# Nanobody design against a Bacillota DUF4911 domain-containing protein

A lone tryptophan near the C-terminus is the most distinctive residue of this site on the target, a DUF4911 domain-containing protein from Bacillota. It sits in a loop beside a helical face of mixed hydrophobic and charged residues.

Target: MNLFISSKEYDYHTLVKVAEMAGLAGVVGFHQAGDDYLVTFPDSDKTEALIADYKGRLKDLENNIWSH

Starting nanobody (VHH): QVQLVESGGGVVQPGRSLRLSCAASGSTSSIALMGWYRQAPGKQRELVASIFVREGITNYADSVKGRFTISRDNSKNTMYLQMNSLKPEDTAVYYCYALGRSSSSSGIREAVDYWGQGTQVTVSS

Backbone model:
């Protein structure tokens, strides 16, 4: 199952680092497809939840770690 | 723009505890994500624990689950690692890490890595 992310929203380093720090290193793959990055998740009944969690972590990068 | 300073490392016997601290200063409001990494001699650096902005969102390496606890004190811009039941295998230099936002914001989220200088933890009889 694949997640497409615009290279205009996040750079590659950010995508890889967030995945590493979320414990997804070795679980997901990263590829470039034109102007998008492709994050490949394993085919499992948990994958929809993993994608939602990963997207939420990316969104949270807008916030200050020290505040609510 | 961000400085990270670790403290609390030392030499302890197996089974004992240590608490590491990482104080952040400078442009601390730009920090979005923090964690602890460690590196033993001749080994690759590995993630130990991470903490995200959302309350209670943490991750741990399998080798430390149930023994280590990451936490933060937002009023002090300080992250902690409580290390209980220490084993010789935990011997390493421990590094504080932060992922910060760039001040550039043209629709691409550019991240900046910040590293502390490291603090030695040695678990030996």
């Amino acid at each position: 199952m694949n997640l497409f992310i615009s290279s205009k929203e996040y750079d590659y380093h950010t995508l890889v680092k967030v995945a590493e720090m979320a414990g997804l290193a070795g679980v997901v793959g990263f590829h470039q497809a034109g102007d998008d990055y492709l994050v490949t998740f394993p085919d499992s009944d948990k994958t929809e939840a993993l994608i939602a969690d990963y997207k939420g972590r990316l969104k949270d990068l807008e916030n200050n770690i020290w505040s609510h | 723009q961000v400085q990270l300073v670790e403290s609390g490392g030392g030499v302890v016997q197996p089974g004992r505890s240590l608490r590491l601290s990482c104080a952040a200063s400078g442009s601390t409001s730009s920090i979005a994500l923090m964690g602890w990494y460690r590196q033993a001699p001749g080994k690759q650096r590995e993630l130990v624990a991470s903490i995200f902005v959302r309350e209670g969102i943490t991750n741990y390496a399998d080798s430390v689950k149930g023994r280590f606890t990451i936490s933060r004190d937002n009023s002090k811009n300080t992250m902690y690692l409580q290390m209980n039941s220490l084993k010789p295998e935990d011997t390493a230099v421990y590094y504080c890490y932060a992922l910060g936002r760039s001040s550039s914001s043209s629709g691409i989220r550019e991240a900046v890595d910040y590293w502390g200088q490291g603090t030695q933890v040695t678990v030996s009889s």

All structures and outcomes here are computed: each verdict comes from a model's assessment of a predicted interface, not from an experiment. Numbering is sequential along each chain and follows no antibody scheme.

In the starting model, the binder's T28, M34, N74 and N77 gather around that tryptophan, W66, while binder I31 pairs its backbone with target I65. On the helical face, target M21 meets the binder's L33, L47, S50, F52 and Y97. CDR3 reaches target residues from K8 to K17, as well as L61 to N63. Each mutant is made from the running best, initially this design.

1. R109E, in CDR3, makes predicted binding far weaker. The arginine packs against target Y10, forms a salt bridge with target E62, and hydrogen bonds through its backbone to target E9 and T14. The mutant cannot be placed reliably on the target. A glutamate would put negative charge beside E62, so repulsion may add to the cost of losing the arginine's contacts. The change is dropped.

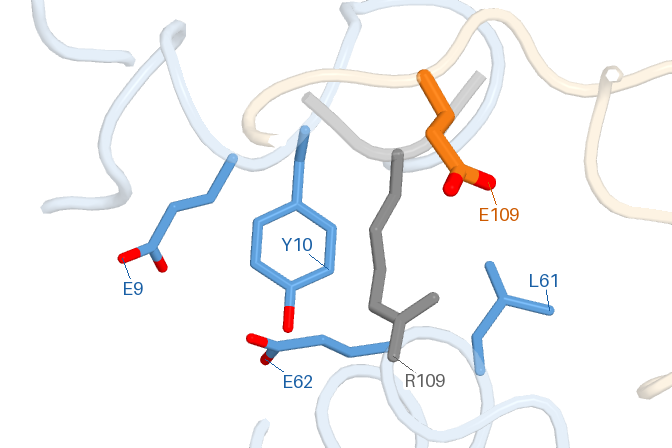
R109E near target E9, Y10 and E62, with the old side chain in gray, the new one in orange and target residues in blue. Throughout, dashed lines are the polar contacts of just the one model drawn; only those that persist from model to model count as bonds in the text.

2. With R109Y, predicted binding is far weaker than for the starting design, which stays the running best. Tyrosine is large and avoids the charge reversal, yet the model again finds no dependable arrangement. This suggests that bulk cannot stand in for a flexible, positive side chain next to target E62.

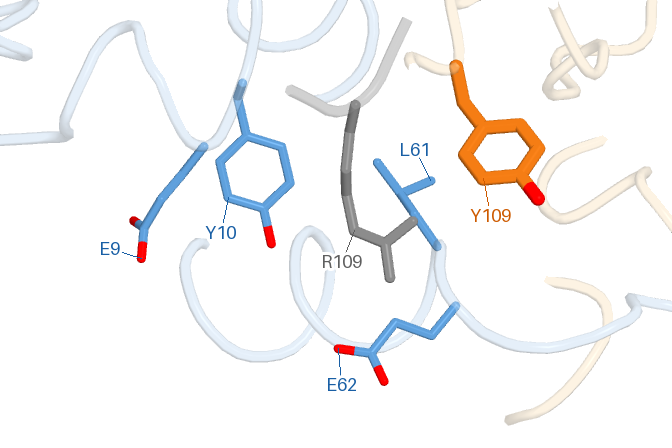
R109Y laid onto the earlier pose, beside target Y10, L61 and E62.

3. G35H in CDR1 and F52L in CDR2 give much weaker predicted binding, and neither is kept. Binder G35 only grazes target M21, while F52 rests on target M21, A22 and R57. The new contacts are too uncertain to read. Histidine might crowd the methionine, or leucine might fit poorly where the ring lies, but the two effects cannot be separated.

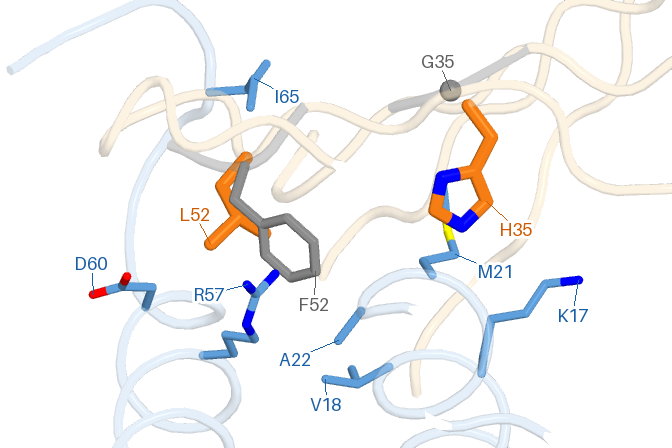
G35H and F52L laid onto the earlier pose, with target K17, M21, A22 and R57.

4. F52W alone weakens predicted binding greatly and is discarded. The side chain remains aromatic, but the phenylalanine's packing on target M21, A22 and R57 gives way to an unsettled complex. The larger indole may not fit between CDR2 and the target helices.

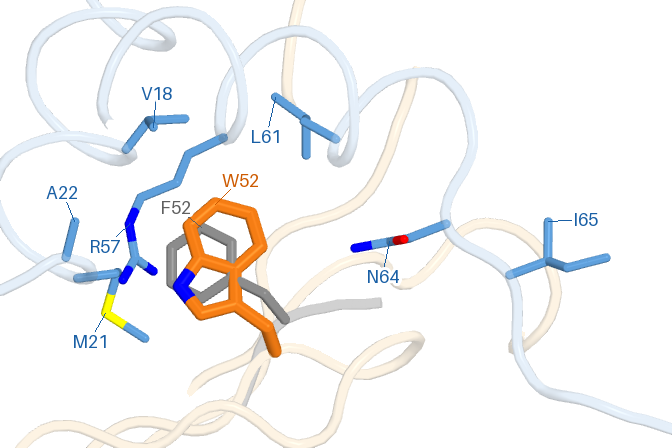
F52W among target V18, M21, A22, R57 and L61.

5. Pairing F52H with E110D in CDR3 leaves predicted binding far weaker. Binder E110 makes only glancing contact with target D11, so suspicion falls on the polar histidine facing target M21 and A22. That remains an inference, since the changes come together and yield no trustworthy structure. The running best is unchanged.

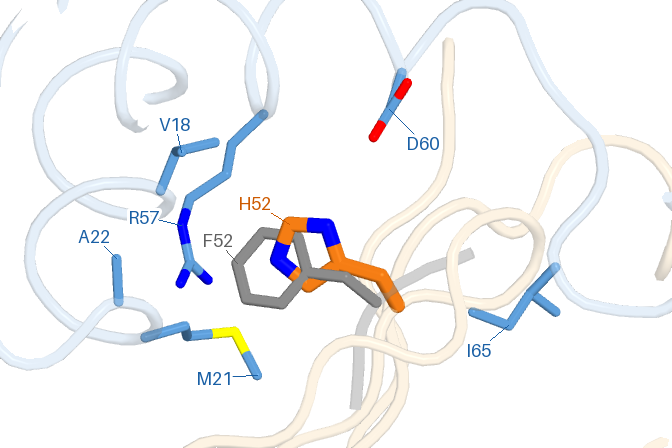
F52H laid onto the earlier pose, facing target M21, A22 and R57.

6. I31M and M34F, both in CDR1, make predicted binding weaker and are not kept. Originally I31 packs on target I65 and shares a backbone hydrogen bond with it, and M34 lies against target W66. Neither replacement holds a lasting contact. Binder T28 also loses its bond to W66, and V53 and R54 lose their packing and salt bridge with target D60. Both new residues are hydrophobic, so shape seems to matter along the target's tail.

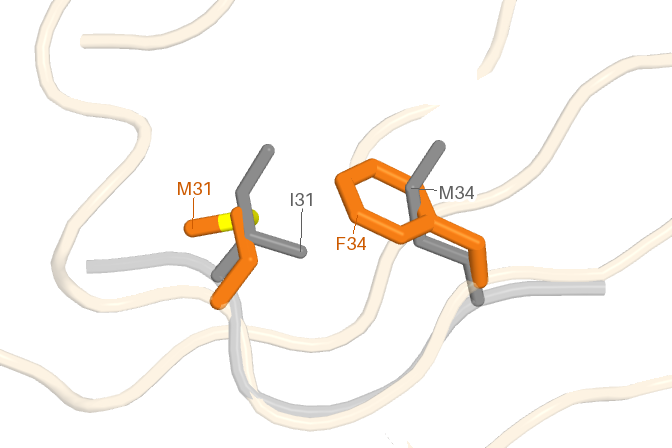
I31M and M34F, with the old binder laid onto the new pose and no target residue near enough to draw.

7. S29G, R54K and Y97E, one in each CDR, together give weaker predicted binding. Binder S29 scarcely meets target N64, but R54 forms a salt bridge with target D60, and Y97 covers target K17 and M21. The mutant's placement is uncertain. Lysine preserves the positive charge, whereas glutamate replaces a ring with a charge beside the methionine, which is plausibly the more disruptive change. All three are dropped.

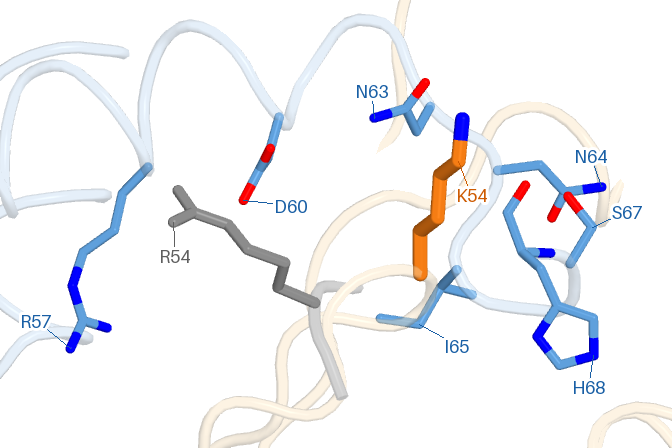
R54K laid onto the earlier pose, near target R57, D60 and N63.

8. For S29I with R109N, predicted binding is weaker, and the starting design stands. The short asparagine only brushes target E9, D11 and E62, without the arginine's salt bridge, and I29 just reaches target W66 and S67. Binder I31 shifts from target I65 to W66, T28 loses its hydrogen bond, and binder E55 comes near the like charge of target D60. The result fits a role for R109 in this design, though S29I may contribute.

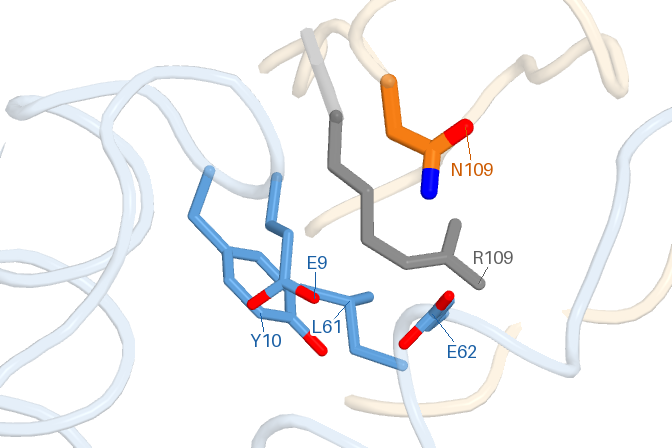
R109N beside target E9, Y10, L61 and E62.

9. A32L in CDR1 and L99V in CDR3 lead to far weaker predicted binding and are set aside. Binder A32 sits against target L61, and L99 lies along target K17. No reliable complex emerges for the mutant. Leucine may be too large at position 32, or valine too short to reach the lysine's hydrocarbon stem.

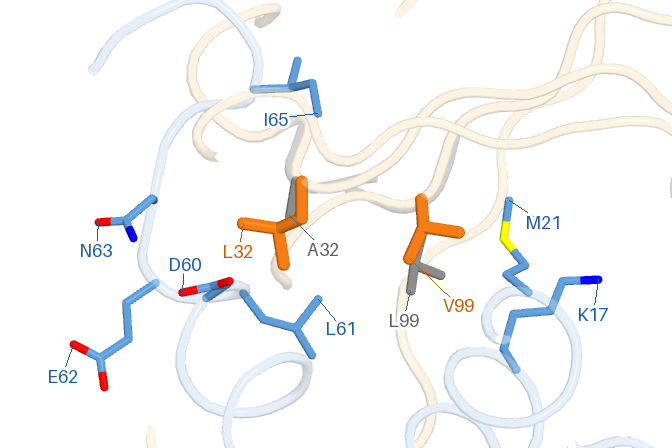
A32L and L99V laid onto the earlier pose, with target K17, M21 and L61.

10. V53N, in CDR2, makes predicted binding stronger. Valine packs against target D60, N63 and I65, a largely polar neighborhood. Asparagine still touches I65, and it hydrogen bonds to the target's N64 backbone and to S67, while its own backbone bonds to D60. Binder I57 gains packing on target R57, and N59 bonds to the backbone of target M21. The better polar match appears to outweigh the losses, which include binder R54's salt bridge and R109's backbone bond to target E9. This mutant becomes the running best.

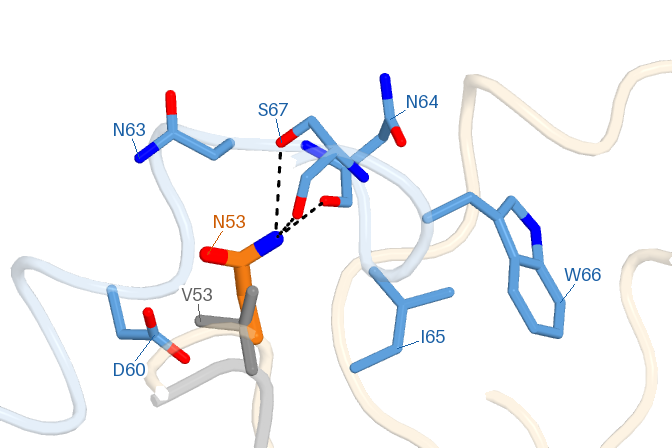
V53N among target D60, N63, N64, I65 and S67.

11. With A32T, R54E and I108R added, predicted binding is stronger, and all three are carried forward. T32 keeps the contact with target L61. E54 retains the backbone bond to target D60 and forms a salt bridge with target R57, although it sits near D60's negative charge. Binder position 108 goes from a marginal touch on target K8 to no stable contact. Elsewhere, binder L33 gains target V18 and N74 bonds to the backbone of target H68, while N53 loses its bonds to the target backbone. The salt bridge is a plausible contributor, but no change is tested alone.

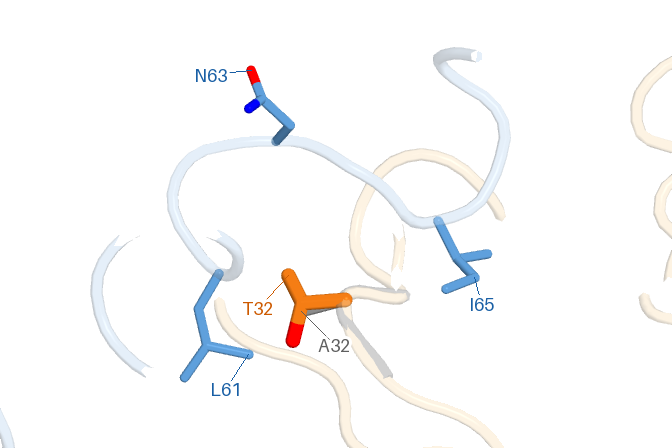
A32T next to target L61, N63 and I65.

12. T28V, I31E and G35R, all in CDR1, weaken predicted binding sharply and are rejected. In the running best, T28 and I31 hold target W66 and I65, and G35 lies at the edge of target M21. The model cannot settle on a placement for the mutant. Charged side chains probably suit these hydrophobic neighbors poorly, and arginine needs much more room than glycine.

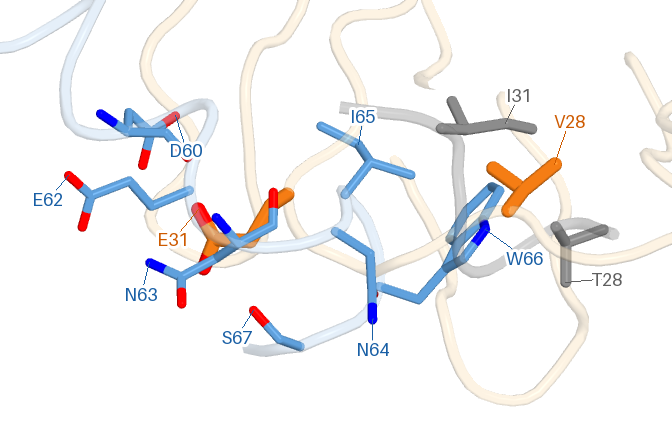
T28V and I31E laid onto the earlier pose, near target N64, I65 and W66.

13. Combining G35D, N59D and Y97N gives far weaker predicted binding, so the running best stays. The new contacts look attractive: D35 forms a salt bridge with target K17, D59 forms one with target R57, and N97 hydrogen bonds to K17. However, they replace Y97's packing on target K17 and M21 and N59's on target A22. Binder S50 also loses its bond to the M21 backbone, and Y37 its packing on target E20. Charge pairing seems a poor substitute for close packing over this helix.

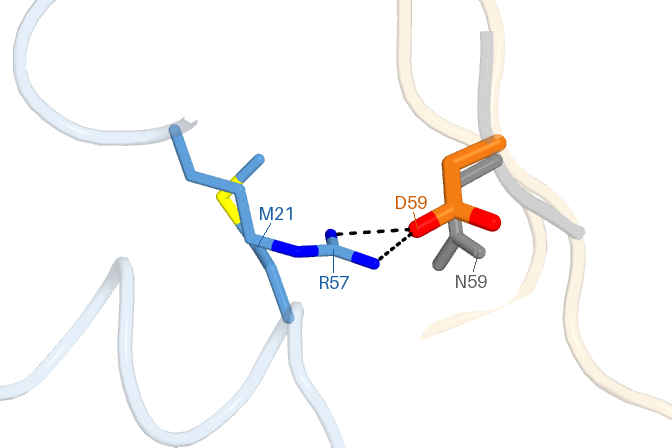
N59D with target M21 and R57, the old binder laid onto the new pose.

14. T32V and F52G together strengthen predicted binding, giving a new running best. Valine, shaped like threonine but nonpolar, keeps the contact with target L61. Glycine gives up the ring's packing on target M21, A22 and R57 and only skims target D60 and I65. Its neighbors gain, however: binder E54 and I57 pack on D60, and the T58 backbone bonds to target R57, although N53 loses its packing on I65. Removing the side chain may let CDR2 settle closer in a way that leucine, histidine and tryptophan do not, but the gain could also come from V32.

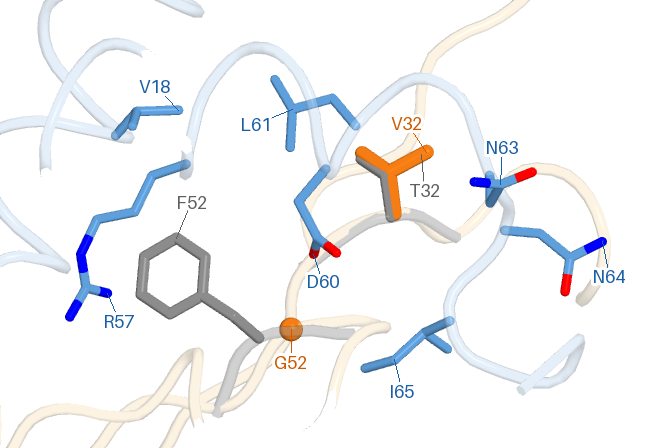
T32V and F52G with target V18, R57, D60, L61 and I65.

15. After I31Y and V32L, predicted binding is much weaker, and both are dropped. Y31 trades the backbone pairing with target I65 for a bond to target N64 and packing on W66. L32 is larger than valine yet makes only faint contact with target L61. Binder T28 loses its bond to W66, M34 its packing on I65, and R72 its bond to the I65 backbone. The added bulk appears to push CDR1 out of register with the target's tail.

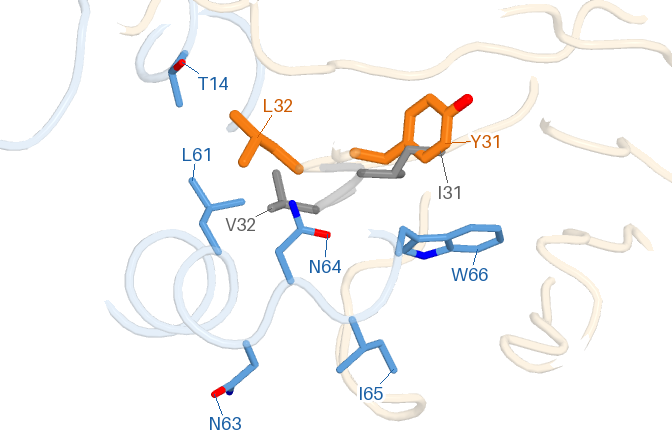
I31Y and V32L beside target L61, N64, I65 and W66.

16. V32A and N53V, which restore two starting residues, make predicted binding far weaker. A32 still meets target L61. V53 keeps the backbone bond to target D60 and packs on D60, N63 and I65, but it cannot supply the side-chain hydrogen bonds that N53 makes to target N64 and S67 in the running best. Binder T28 and N74 also lose their bonds to target W66. This agrees with the preference for asparagine in mutant 10, though the smaller alanine may share the cost. Neither change is kept.

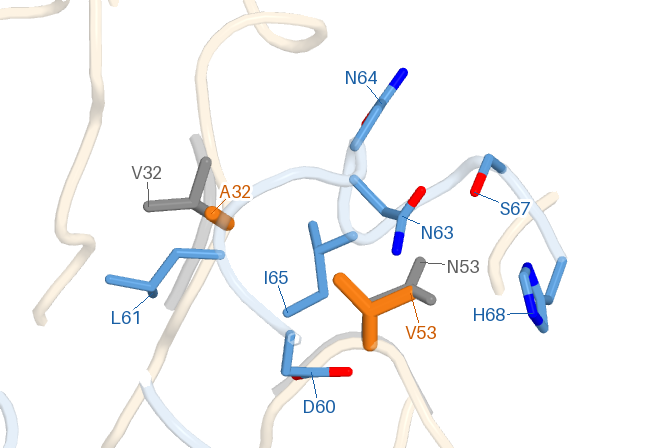
V32A and N53V with target D60, L61, N64, I65 and S67.

17. G52L with R101M in CDR3 yields far weaker predicted binding, and the running best holds. R101 hydrogen bonds to the backbone of target E9 and packs on target Y10 and L61, while G52 hardly contacts the target. The mutant has no dependable pose. Methionine lacks arginine's hydrogen bond donors, and leucine refills the space at position 52, so either could be responsible.

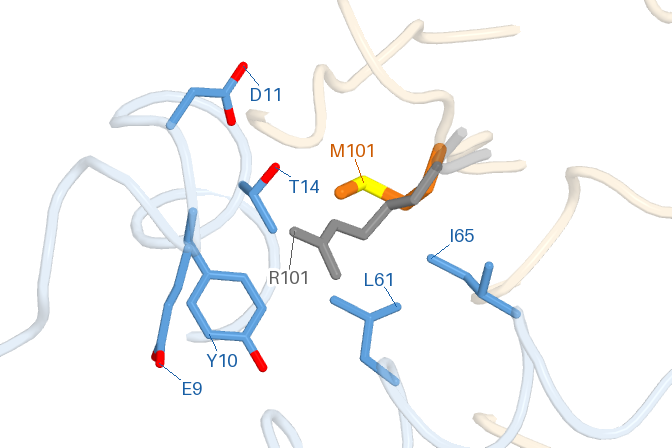
R101M near target E9, Y10, T14 and L61.

18. With I31P, Y97W and D113Y, predicted binding is far weaker, and none is retained. The modelled complex is too uncertain to show why, but each change alters an established contact. Proline lacks an amide hydrogen and could upset the backbone pairing with target I65. Tryptophan enlarges the ring over target K17 and M21, and tyrosine removes the carboxylate that suits hydrogen bonding to target H13.

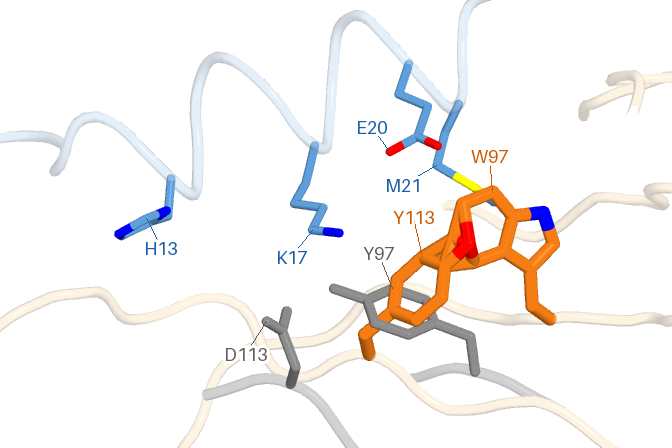
Y97W and D113Y with target H13, K17, E20 and M21.

The best design overall is mutant 14, whose predicted binding is far stronger than that of the start. It carries A32V, F52G, V53N, R54E and I108R, and its interface is modelled with confidence.

Final nanobody: QVQLVESGGGVVQPGRSLRLSCAASGSTSSIVLMGWYRQAPGKQRELVASIGNEEGITNYADSVKGRFTISRDNSKNTMYLQMNSLKPEDTAVYYCYALGRSSSSSGRREAVDYWGQGTQVTVSS

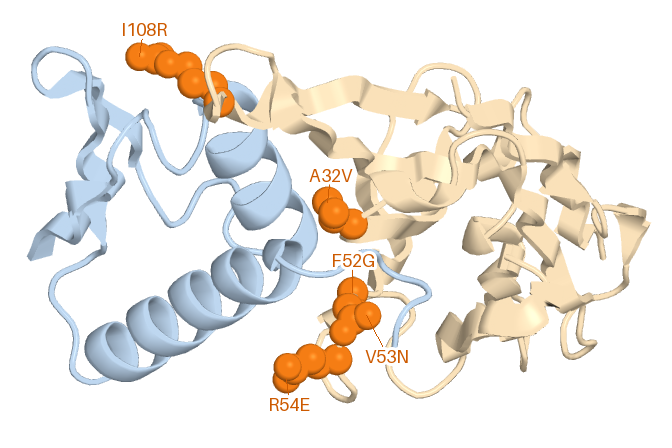
The whole final complex, with the target in pale blue, the binder in pale orange and side chains that differ from the start as orange spheres.

The predictions favor a binder that holds both the target's tail and its helical face. At the tail, binder I31 and M34 supply hydrophobic packing around target I65 and W66, supported by T28 and the framework's R72, N74 and N77. A compact side chain such as valine at binder position 32 suits target L61. In CDR2, a hydrogen-bonding asparagine at 53 is the only improvement shown in isolation, while G52 and E54 are favored as parts of combinations. On the helical face, binder L33, L47, S50 and Y97 cover target M21, L99 lies on target K17, and Y37 and D113 bond to target E20 and H13. Binder R101 links target E9, Y10 and L61. R109 is also worth keeping, since the starting design tolerates none of the replacements tried, although it is not among the final design's main contacts.

The predictions disfavor mutants that replace binder I31 or Y97, put leucine at 32, add a side chain at 35, or place leucine, histidine or tryptophan at 52, though most of this evidence comes from combined changes. They also argue against adding salt bridges at the expense of packing around target M21.